Side-chain swaps in a minibinder against a nuclear transport factor 2 family protein

The target is a nuclear transport factor 2 family protein from Gemmatimonadota.

Target sequence: MARSVREAEEARHDVSGVTMTGDVQIRTLREQSNQAIAAHDADRTVSFMAPDIVVGVAGGPTLKGRDASRDAFAEQFADKAFVTYVRTIEQVRLADPIRATERGRWVGRWRLKAGMHEQGGNYVAEWRFSEMGWLIHSETFFEA

Starting binder sequence: QFPDIEFPEASFRALERNGHALYPIAKYYYRLLERRGVRRSPELARQYERLKRIFERIEAQRP

The predicted pose of the binder on its target:
Amino acid sequence: MARSVREAEEARHDVSGVTMTGDVQIRTLREQSNQAIAAHDADRTVSFMAPDIVVGVAGGPTLKGRDASRDAFAEQFADKAFVTYVRTIEQVRLADPIRATERGRWVGRWRLKAGMHEQGGNYVAEWRFSEMGWLIHSETFFEA
Amino acid sequence: QFPDIEFPEASFRALERNGHALYPIAKYYYRLLERRGVRRSPELARQYERLKRIFERIEAQRP
């Protein structure tokens, strides 16, 4: 019988009979979040967030709450130049079964008069698991 | 003062340099100032006018 750690690692690399983990669950939810943003769906976009989420830009503004975040995304989606934001995960690390840190790169795209414009950087998101599943409790953006 | 947002001075300068990344939070704050802030103090009224000018420049880049 293989040791439990080795079996878990092999199961994640071998997709037969997939076993859901916090890492896999968070990666799935992030993809769905990217899809919600691409669809310009403010309600769906914030459905991945805790009610008391803190969203920040490092060295810049901070916005508190899922309701305020929904209104901010609605303002973004009302901008006809805005195309989407994409977060690309580089690492998901579980501190324990109910807390995880997601790190990655973000890119925003705008269709401006002068042409397509991109801007991006790094981000860090903190996830927590509860009866409601995994929700984002904070997300911080760093501009590059 | 607004309990759900902090928008420090550095944010205005960052918007002036490149406002697209800060757009959703900055626009949210702009709407709060428009609805409630300009009547509460001269400082908030000045912030509103400053953001108005910044957004005019950003929006001039739209097709």
């Amino acid at each position: 019988m293989a040791r439990s750690v080795r079996e878990a690692e092999e199961a994640r690399h071998d997709v037969s009979g997939v076993t859901m983990t916090g890492d896999v669950q968070i990666r799935t939810l992030r993809e769905q979040s990217n899809q919600a943003i691409a669809a310009h769906d403010a309600d769906r976009t914030v459905s991945f967030m805790a009610p008391d989420i803190v969203v920040g830009v490092a060295g810049g503004p901070t916005l508190k709450g899922r309701d305020a975040s929904r209104d901010a995304f609605a303002e973004q989606f009302a901008d006809k130049a805005f195309v989407t934001y994409v977060r690309t995960i580089e690492q998901v690390r579980l501190a324990d079964p109910i807390r995880a840190t997601e790190r990655g790169r973000w890119v925003g795209r705008w269709r401006l008069k002068a042409g397509m414009h991109e801007q991006g950087g790094n981000y860090v998101a903190e996830w927590r698991f509860s009866e409601m599943g995994w929700l984002i409790h904070s997300e911080t953006f760093f501009e590059a | 003062q607004f309990p759900d947002i902090e928008f420090p001075e550095a944010s205005f300068r960052a918007l002036e340099r490149n406002g697209h990344a800060l757009y959703p939070i900055a626009k949210y704050y702009y709407r709060l100032l428009e609805r409630r802030g300009v009547r509460r103090s001269p400082e908030l009224a000045r912030q509103y006018e400053r953001l108005k000018r910044i957004f005019e420049r950003i929006e001039a880049q739209r097709p």

Every structure and change in binding described here is computed, and none has been checked by measurement.

The starting design is the current lead. Its Q61 makes a backbone hydrogen bond with target K113, while its R62 forms a salt bridge with target D79 and rests against A81 and L112. Is it fair to say that Q61W+R62Q outperforms it?

Prediction: no, it falls far short. W61 lies against target L112 and A114 without the backbone bond, Q62 only grazes the target, and binder P63 leaves L112. Losing both polar links probably loosens the binder's tail.

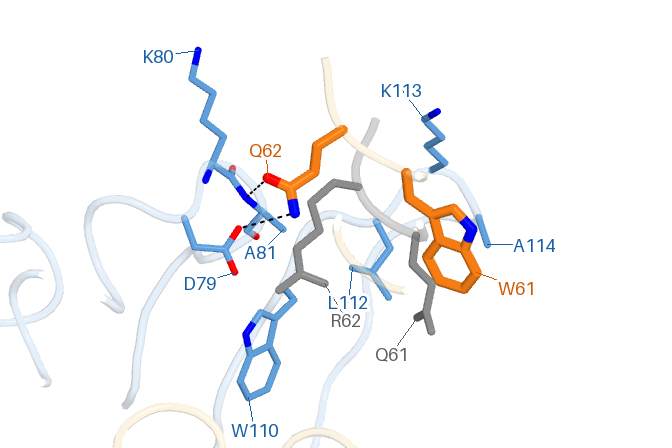
Q61W and R62Q near target D79, A81, L112, K113 and A114, with old side chains gray, new ones orange and target residues blue. These views use one predicted model apiece and draw its polar contacts as dashes; the description keeps to bonds found in a majority of the models.

Binder E6 pairs its backbone with target T62, and the backbone of binder A60 hydrogen-bonds to target K113. Is the E6R+A60Q variant a poorer binder than the current lead?

Prediction: yes, far poorer. The variant cannot be placed reliably on the target, so there are no contacts to explain why.

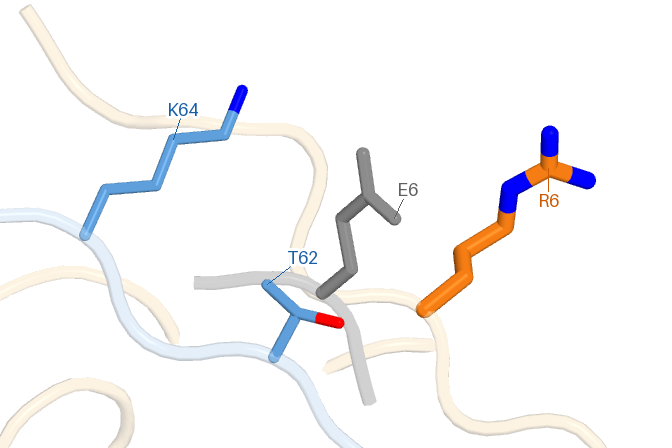
E6R, overlaid on the earlier design's pose, beside target T62 and K64.

Binder H20 sits against target W110, L112 and H117, and binder P63 also touches L112. Is H20P+P63A affinity-enhancing, affinity-reducing or affinity-neutral?

Prediction: affinity-neutral, so the lead stays. P20 meets target W110 and Q119 and makes a backbone hydrogen bond to Y85, while the binder's tail loses its bonds to target K113. The gains may offset the losses.

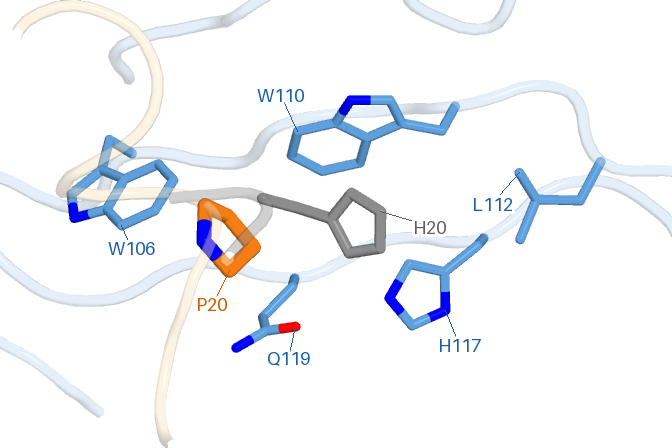
H20P among target W106, W110, L112, H117 and Q119.

Binder Y23, in the second helix, leans on target Q76 and D79. Does Y23F damage the interface?

Prediction: no, binding likely holds, and the lead is unchanged. F23 touches the same target residues, which suggests that the tyrosine's hydroxyl is dispensable.

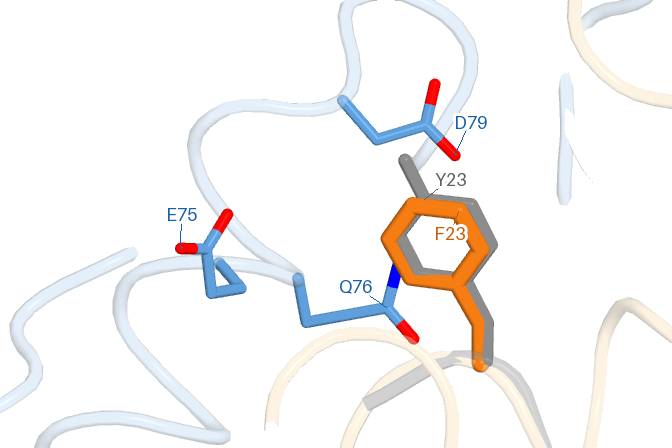
Y23F beside target E75, Q76 and D79.

Binder R13, in the first helix, has no lasting contact with the target, whereas binder I25 touches target P61 and L63. Does R13D+I25M undermine what the current lead does well?

Prediction: no, it keeps pace, without taking over. D13 stays clear of the target, and M25 keeps both contacts and adds target V55. This nonpolar patch seems to accept either hydrophobic side chain.

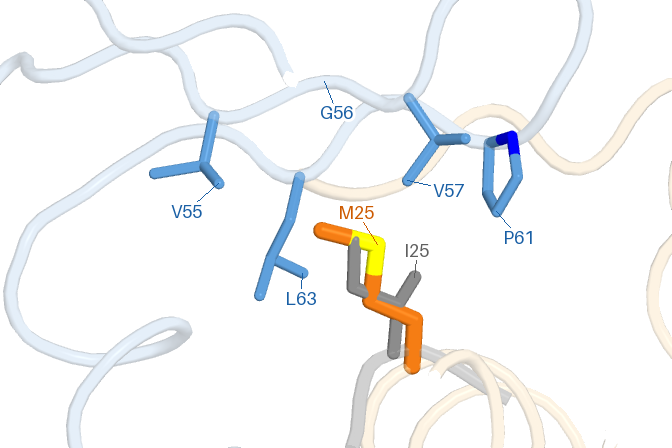
I25M near target V55, V57, P61 and L63.

Binder F7 rests on target P61, and binder R31 forms a salt bridge with target E75. Can we say that F7Y+R31Q outperforms the current lead?

Prediction: no, it does far worse. No dependable bound arrangement emerges. Removing the charge that pairs with target E75 could hurt, as could adding a hydroxyl near a nonpolar contact, but the effects cannot be separated.

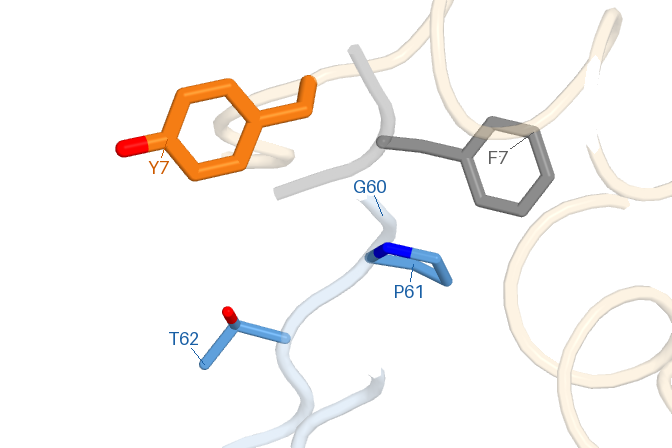
F7Y, overlaid on the earlier design's pose, near target G60, P61 and T62.

Binder D4 pairs its backbone with target K64 and touches A68, while binder Y23 meets target Q76 and D79. Is D4P+Y23S a poorer binder than the current lead?

Prediction: yes, by a wide margin. P4 preserves the old contacts, but S23 has no steady partner, and binder N18, A21 and L22 lose contacts too. The missing ring is a plausible cause, though neither swap is tested alone.

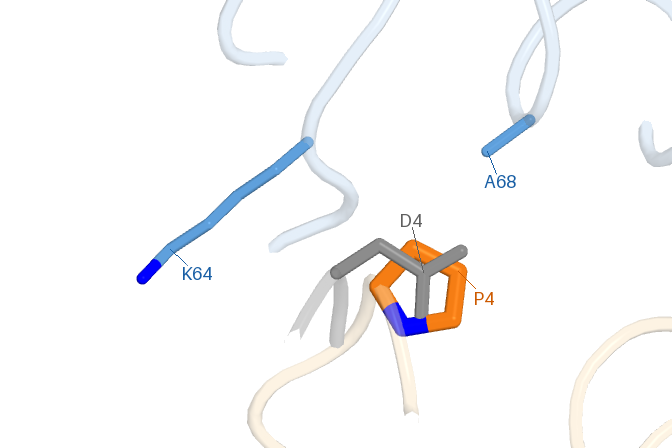
D4P beside target K64 and A68.

Binder P8 touches target G60, and binder R62 pairs with target D79 while lying against A81 and L112. Does P8T+R62W enhance affinity, reduce it or leave it alone?

Prediction: it enhances affinity, and this variant becomes the current lead. T8 has no steady contact, while W62 hydrogen-bonds to target D79 and spreads across D79, K80 and A81. The indole may suit this loop by combining a broad face with a hydrogen-bond donor, but the credit belongs to the pair.

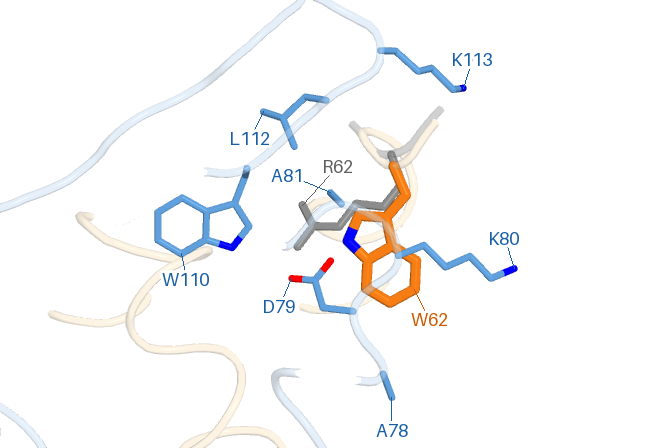
R62W near target D79, K80, A81 and L112.

Binder G19, at the start of the second helix, has no regular partner on the target. Can you tell whether G19P damages the interface?

Prediction: it likely benefits binding, and the swap joins the current lead. P19 makes no steady contact either, so contacts do not explain the gain. Proline often suits a helix's first turn and may steady the bound shape.

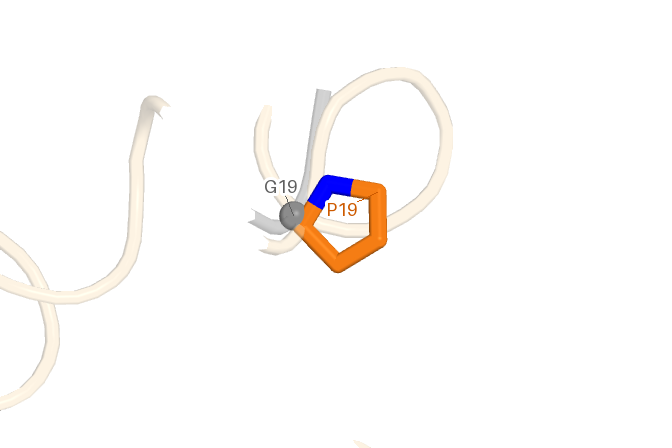
G19P, with no target residue close enough to draw.

In this lead, binder Y23 touches target D79, and binder Q61 keeps its backbone bond with target K113. Does Y23T+Q61V undermine that arrangement?

Prediction: yes, severely. T23 touches target Q76 instead, and V61 only brushes target L112, without the backbone bond. Both new residues branch close to the backbone, which helices tend to disfavor, and this may compound the loss of the ring.

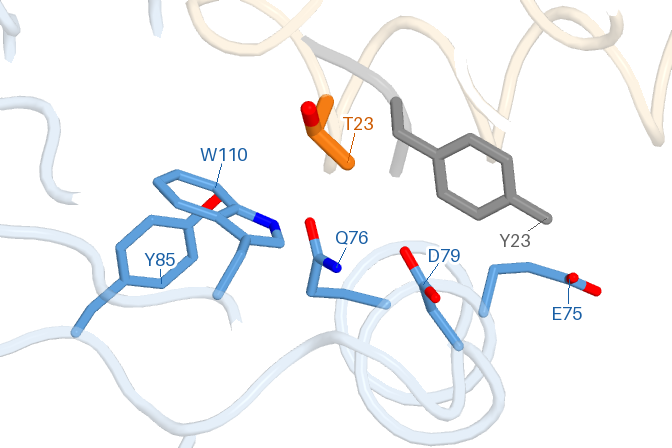
Y23T near target E75, Q76, D79, Y85 and W110.

Binder N18 hydrogen-bonds to target Q119 and E143, and binder A21 sits against target W110. Is it true that N18R+A21I outperforms the current lead?

Prediction: no, it is on par and is not kept. R18 trades those hydrogen bonds for a salt bridge with target E143, and I21 reaches target W106, W110 and Q119. The cost of immobilizing a long, charged side chain may cancel the added contact.

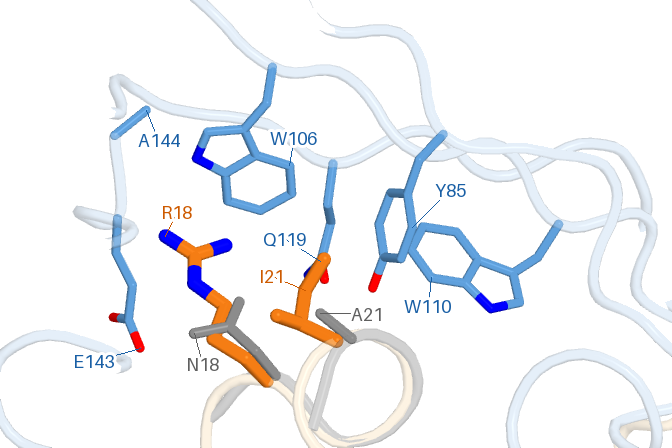
N18R and A21I near target W106, W110, Q119 and E143.

Binder D4 holds target K64 through its backbone and touches A68. Is the D4M variant a poorer binder?

Prediction: no, an equivalent one, so the lead stands. M4 makes the same contacts, probably because the backbone does most of the work here.

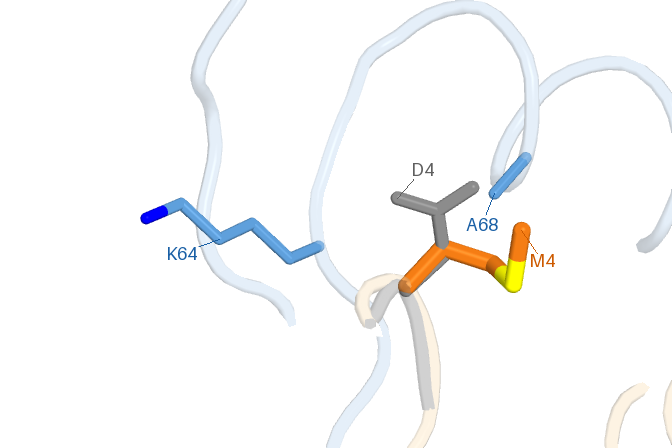
D4M beside target K64 and A68.

Binder R36, late in the second helix, has no sustained contact with the target. Would you class R36E as affinity-enhancing, affinity-reducing or affinity-neutral?

Prediction: affinity-neutral, leaving the lead as it is. E36 also stays off the target, which presumably explains why reversing the charge matters little.

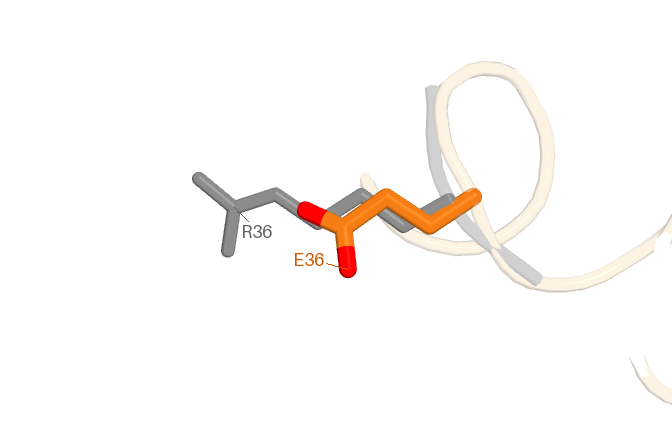
R36E, with no target residue near enough to show.

Binder I5 touches target L63, and binder W62 covers target D79, K80 and A81. Does I5V+W62V damage the interface?

Prediction: yes, binding likely suffers. V5 still meets target L63, and V62 still meets target K80 and A81, but the contact and hydrogen bond with D79 disappear. Valine may be too small for position 62, though I5V could contribute.

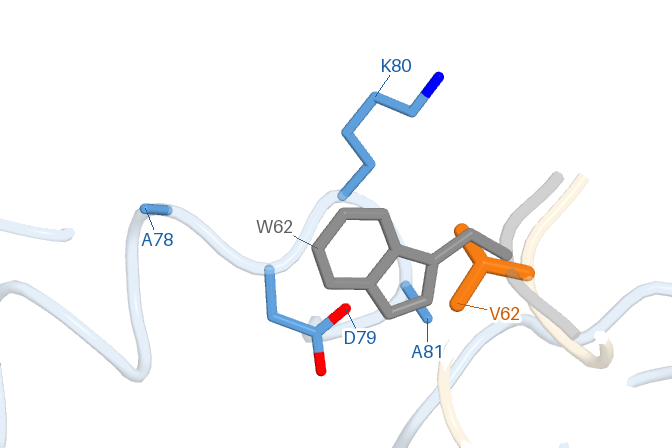
W62V beside target A78, D79, K80 and A81.

Binder K27 lies against target E75, and binder W62 spans target D79 to A81. Does K27R+W62Y undermine the current lead's strengths?

Prediction: yes, it weakens binding. R27 gains a salt bridge with target E75, and Y62 keeps the hydrogen bond to target D79 while exchanging K80 for L112. These contacts do not clearly explain the decline, though tyrosine may fit the loop less well than tryptophan.

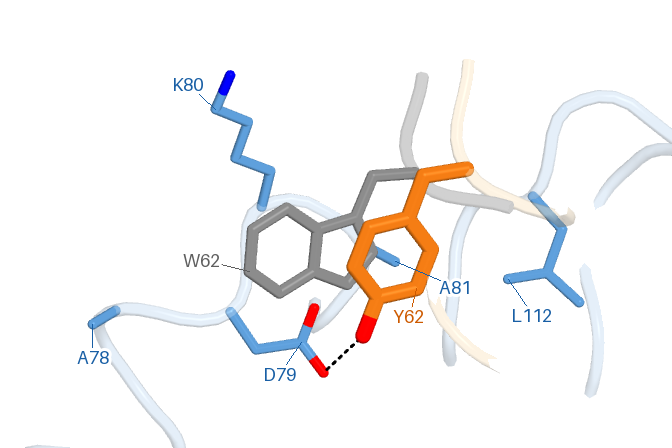
W62Y near target D79, K80, A81 and L112.

Binder E6 pairs its backbone with target T62, and binder L22 nestles against target V57 and P61. Would you say that E6V+L22F outperforms the current lead?

Prediction: no, it falls far behind. The old contacts survive, V6 adds contact with target T62, and F22 reaches target E143, so the cause is not evident. Crowding by the ring and loss of the glutamate's charge are both possibilities.

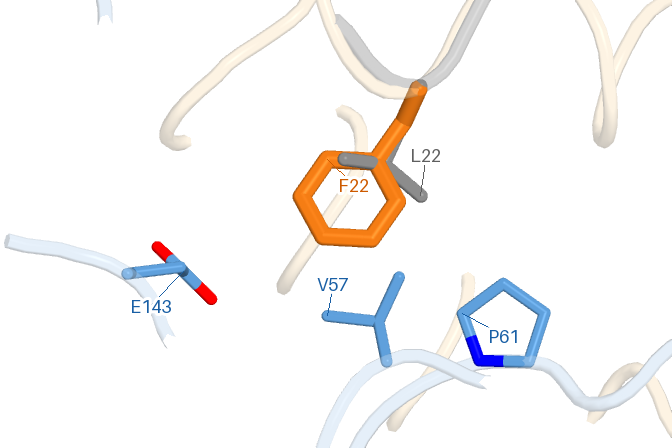
L22F among target V57, P61 and E143.

Binder A10 only skims target G59, while binder Y23 rests on target D79. Is A10I+Y23R a poorer binder than the current lead?

Prediction: yes, a poorer one. I10 settles against target G59, and R23 leaves target D79 to hydrogen-bond with the backbone of E75. That bond may be an inadequate substitute for an aromatic ring, although A10I could share the blame.

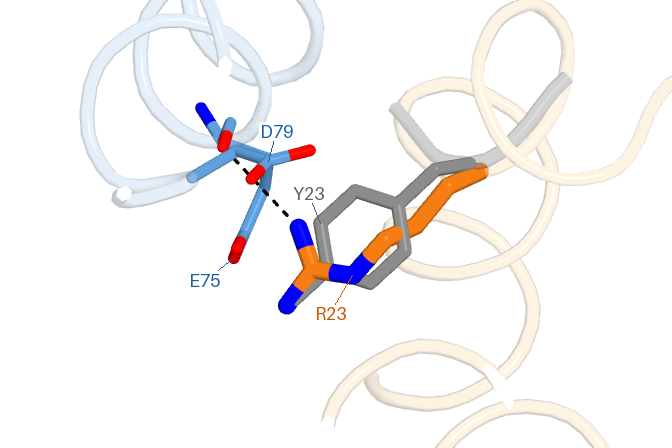
Y23R beside target E75 and D79.

Binder P24, within the second helix, presses on target A72 and Q76, while binder R36 has no steady partner. Is P24G+R36E affinity-enhancing, affinity-reducing or affinity-neutral?

Prediction: affinity-enhancing, and both swaps enter the current lead. G24 only grazes target A72, E75 and Q76, but binder A21 regains a backbone hydrogen bond to target Y85, and binder Y23 reaches target E75. E36 remains off the target and is neutral alone, so P24G probably drives the gain, perhaps by letting the helix settle differently.

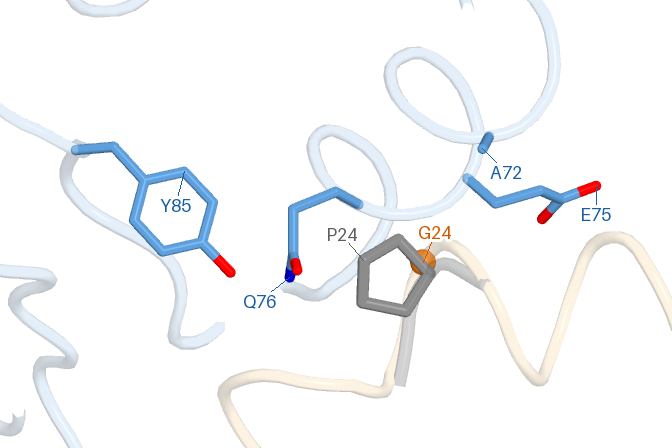
P24G near target A72, E75, Q76 and Y85.

This variant is the best of the series. It carries P8T+G19P+P24G+R36E+R62W and is predicted to bind far better than the starting design, with a confidently modelled interface.

Final binder sequence: QFPDIEFTEASFRALERNPHALYGIAKYYYRLLEREGVRRSPELARQYERLKRIFERIEAQWP

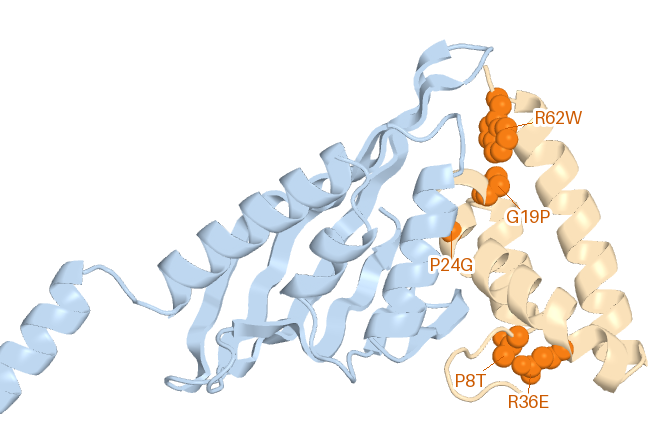
The whole final complex, with the target pale blue, the binder pale orange and the side chains that differ from the start as orange spheres.

What, then, does this target want? The predictions favor a binder loop whose backbone at positions 4 and 6 pairs with target K64 and T62, with hydrophobic binder residues I5, F7, L22 and I25 covering target P61 and L63. Binder N18 supplies hydrogen bonds to target Q119 and E143, and binder H20 and A21 meet target W110. Along the target's helix, the favored binder has aromatic rings at 23 and 28, and a positive charge at 31 facing target E75.

They also favor proline at binder position 19, glycine at 24 and, in company with T8, tryptophan at 62 against target D79 to A81, while the neighboring binder backbone holds target K113. Binder positions 4, 13 and 36 appear tolerant, and methionine serves at 25.

The predictions argue against a nonaromatic residue at binder position 23, a smaller replacement for W62, or tryptophan or valine at 61. They also disfavor E6R+A60Q, F7Y+R31Q and E6V+L22F. All of these warnings come from paired swaps, so blame for any single residue remains an inference.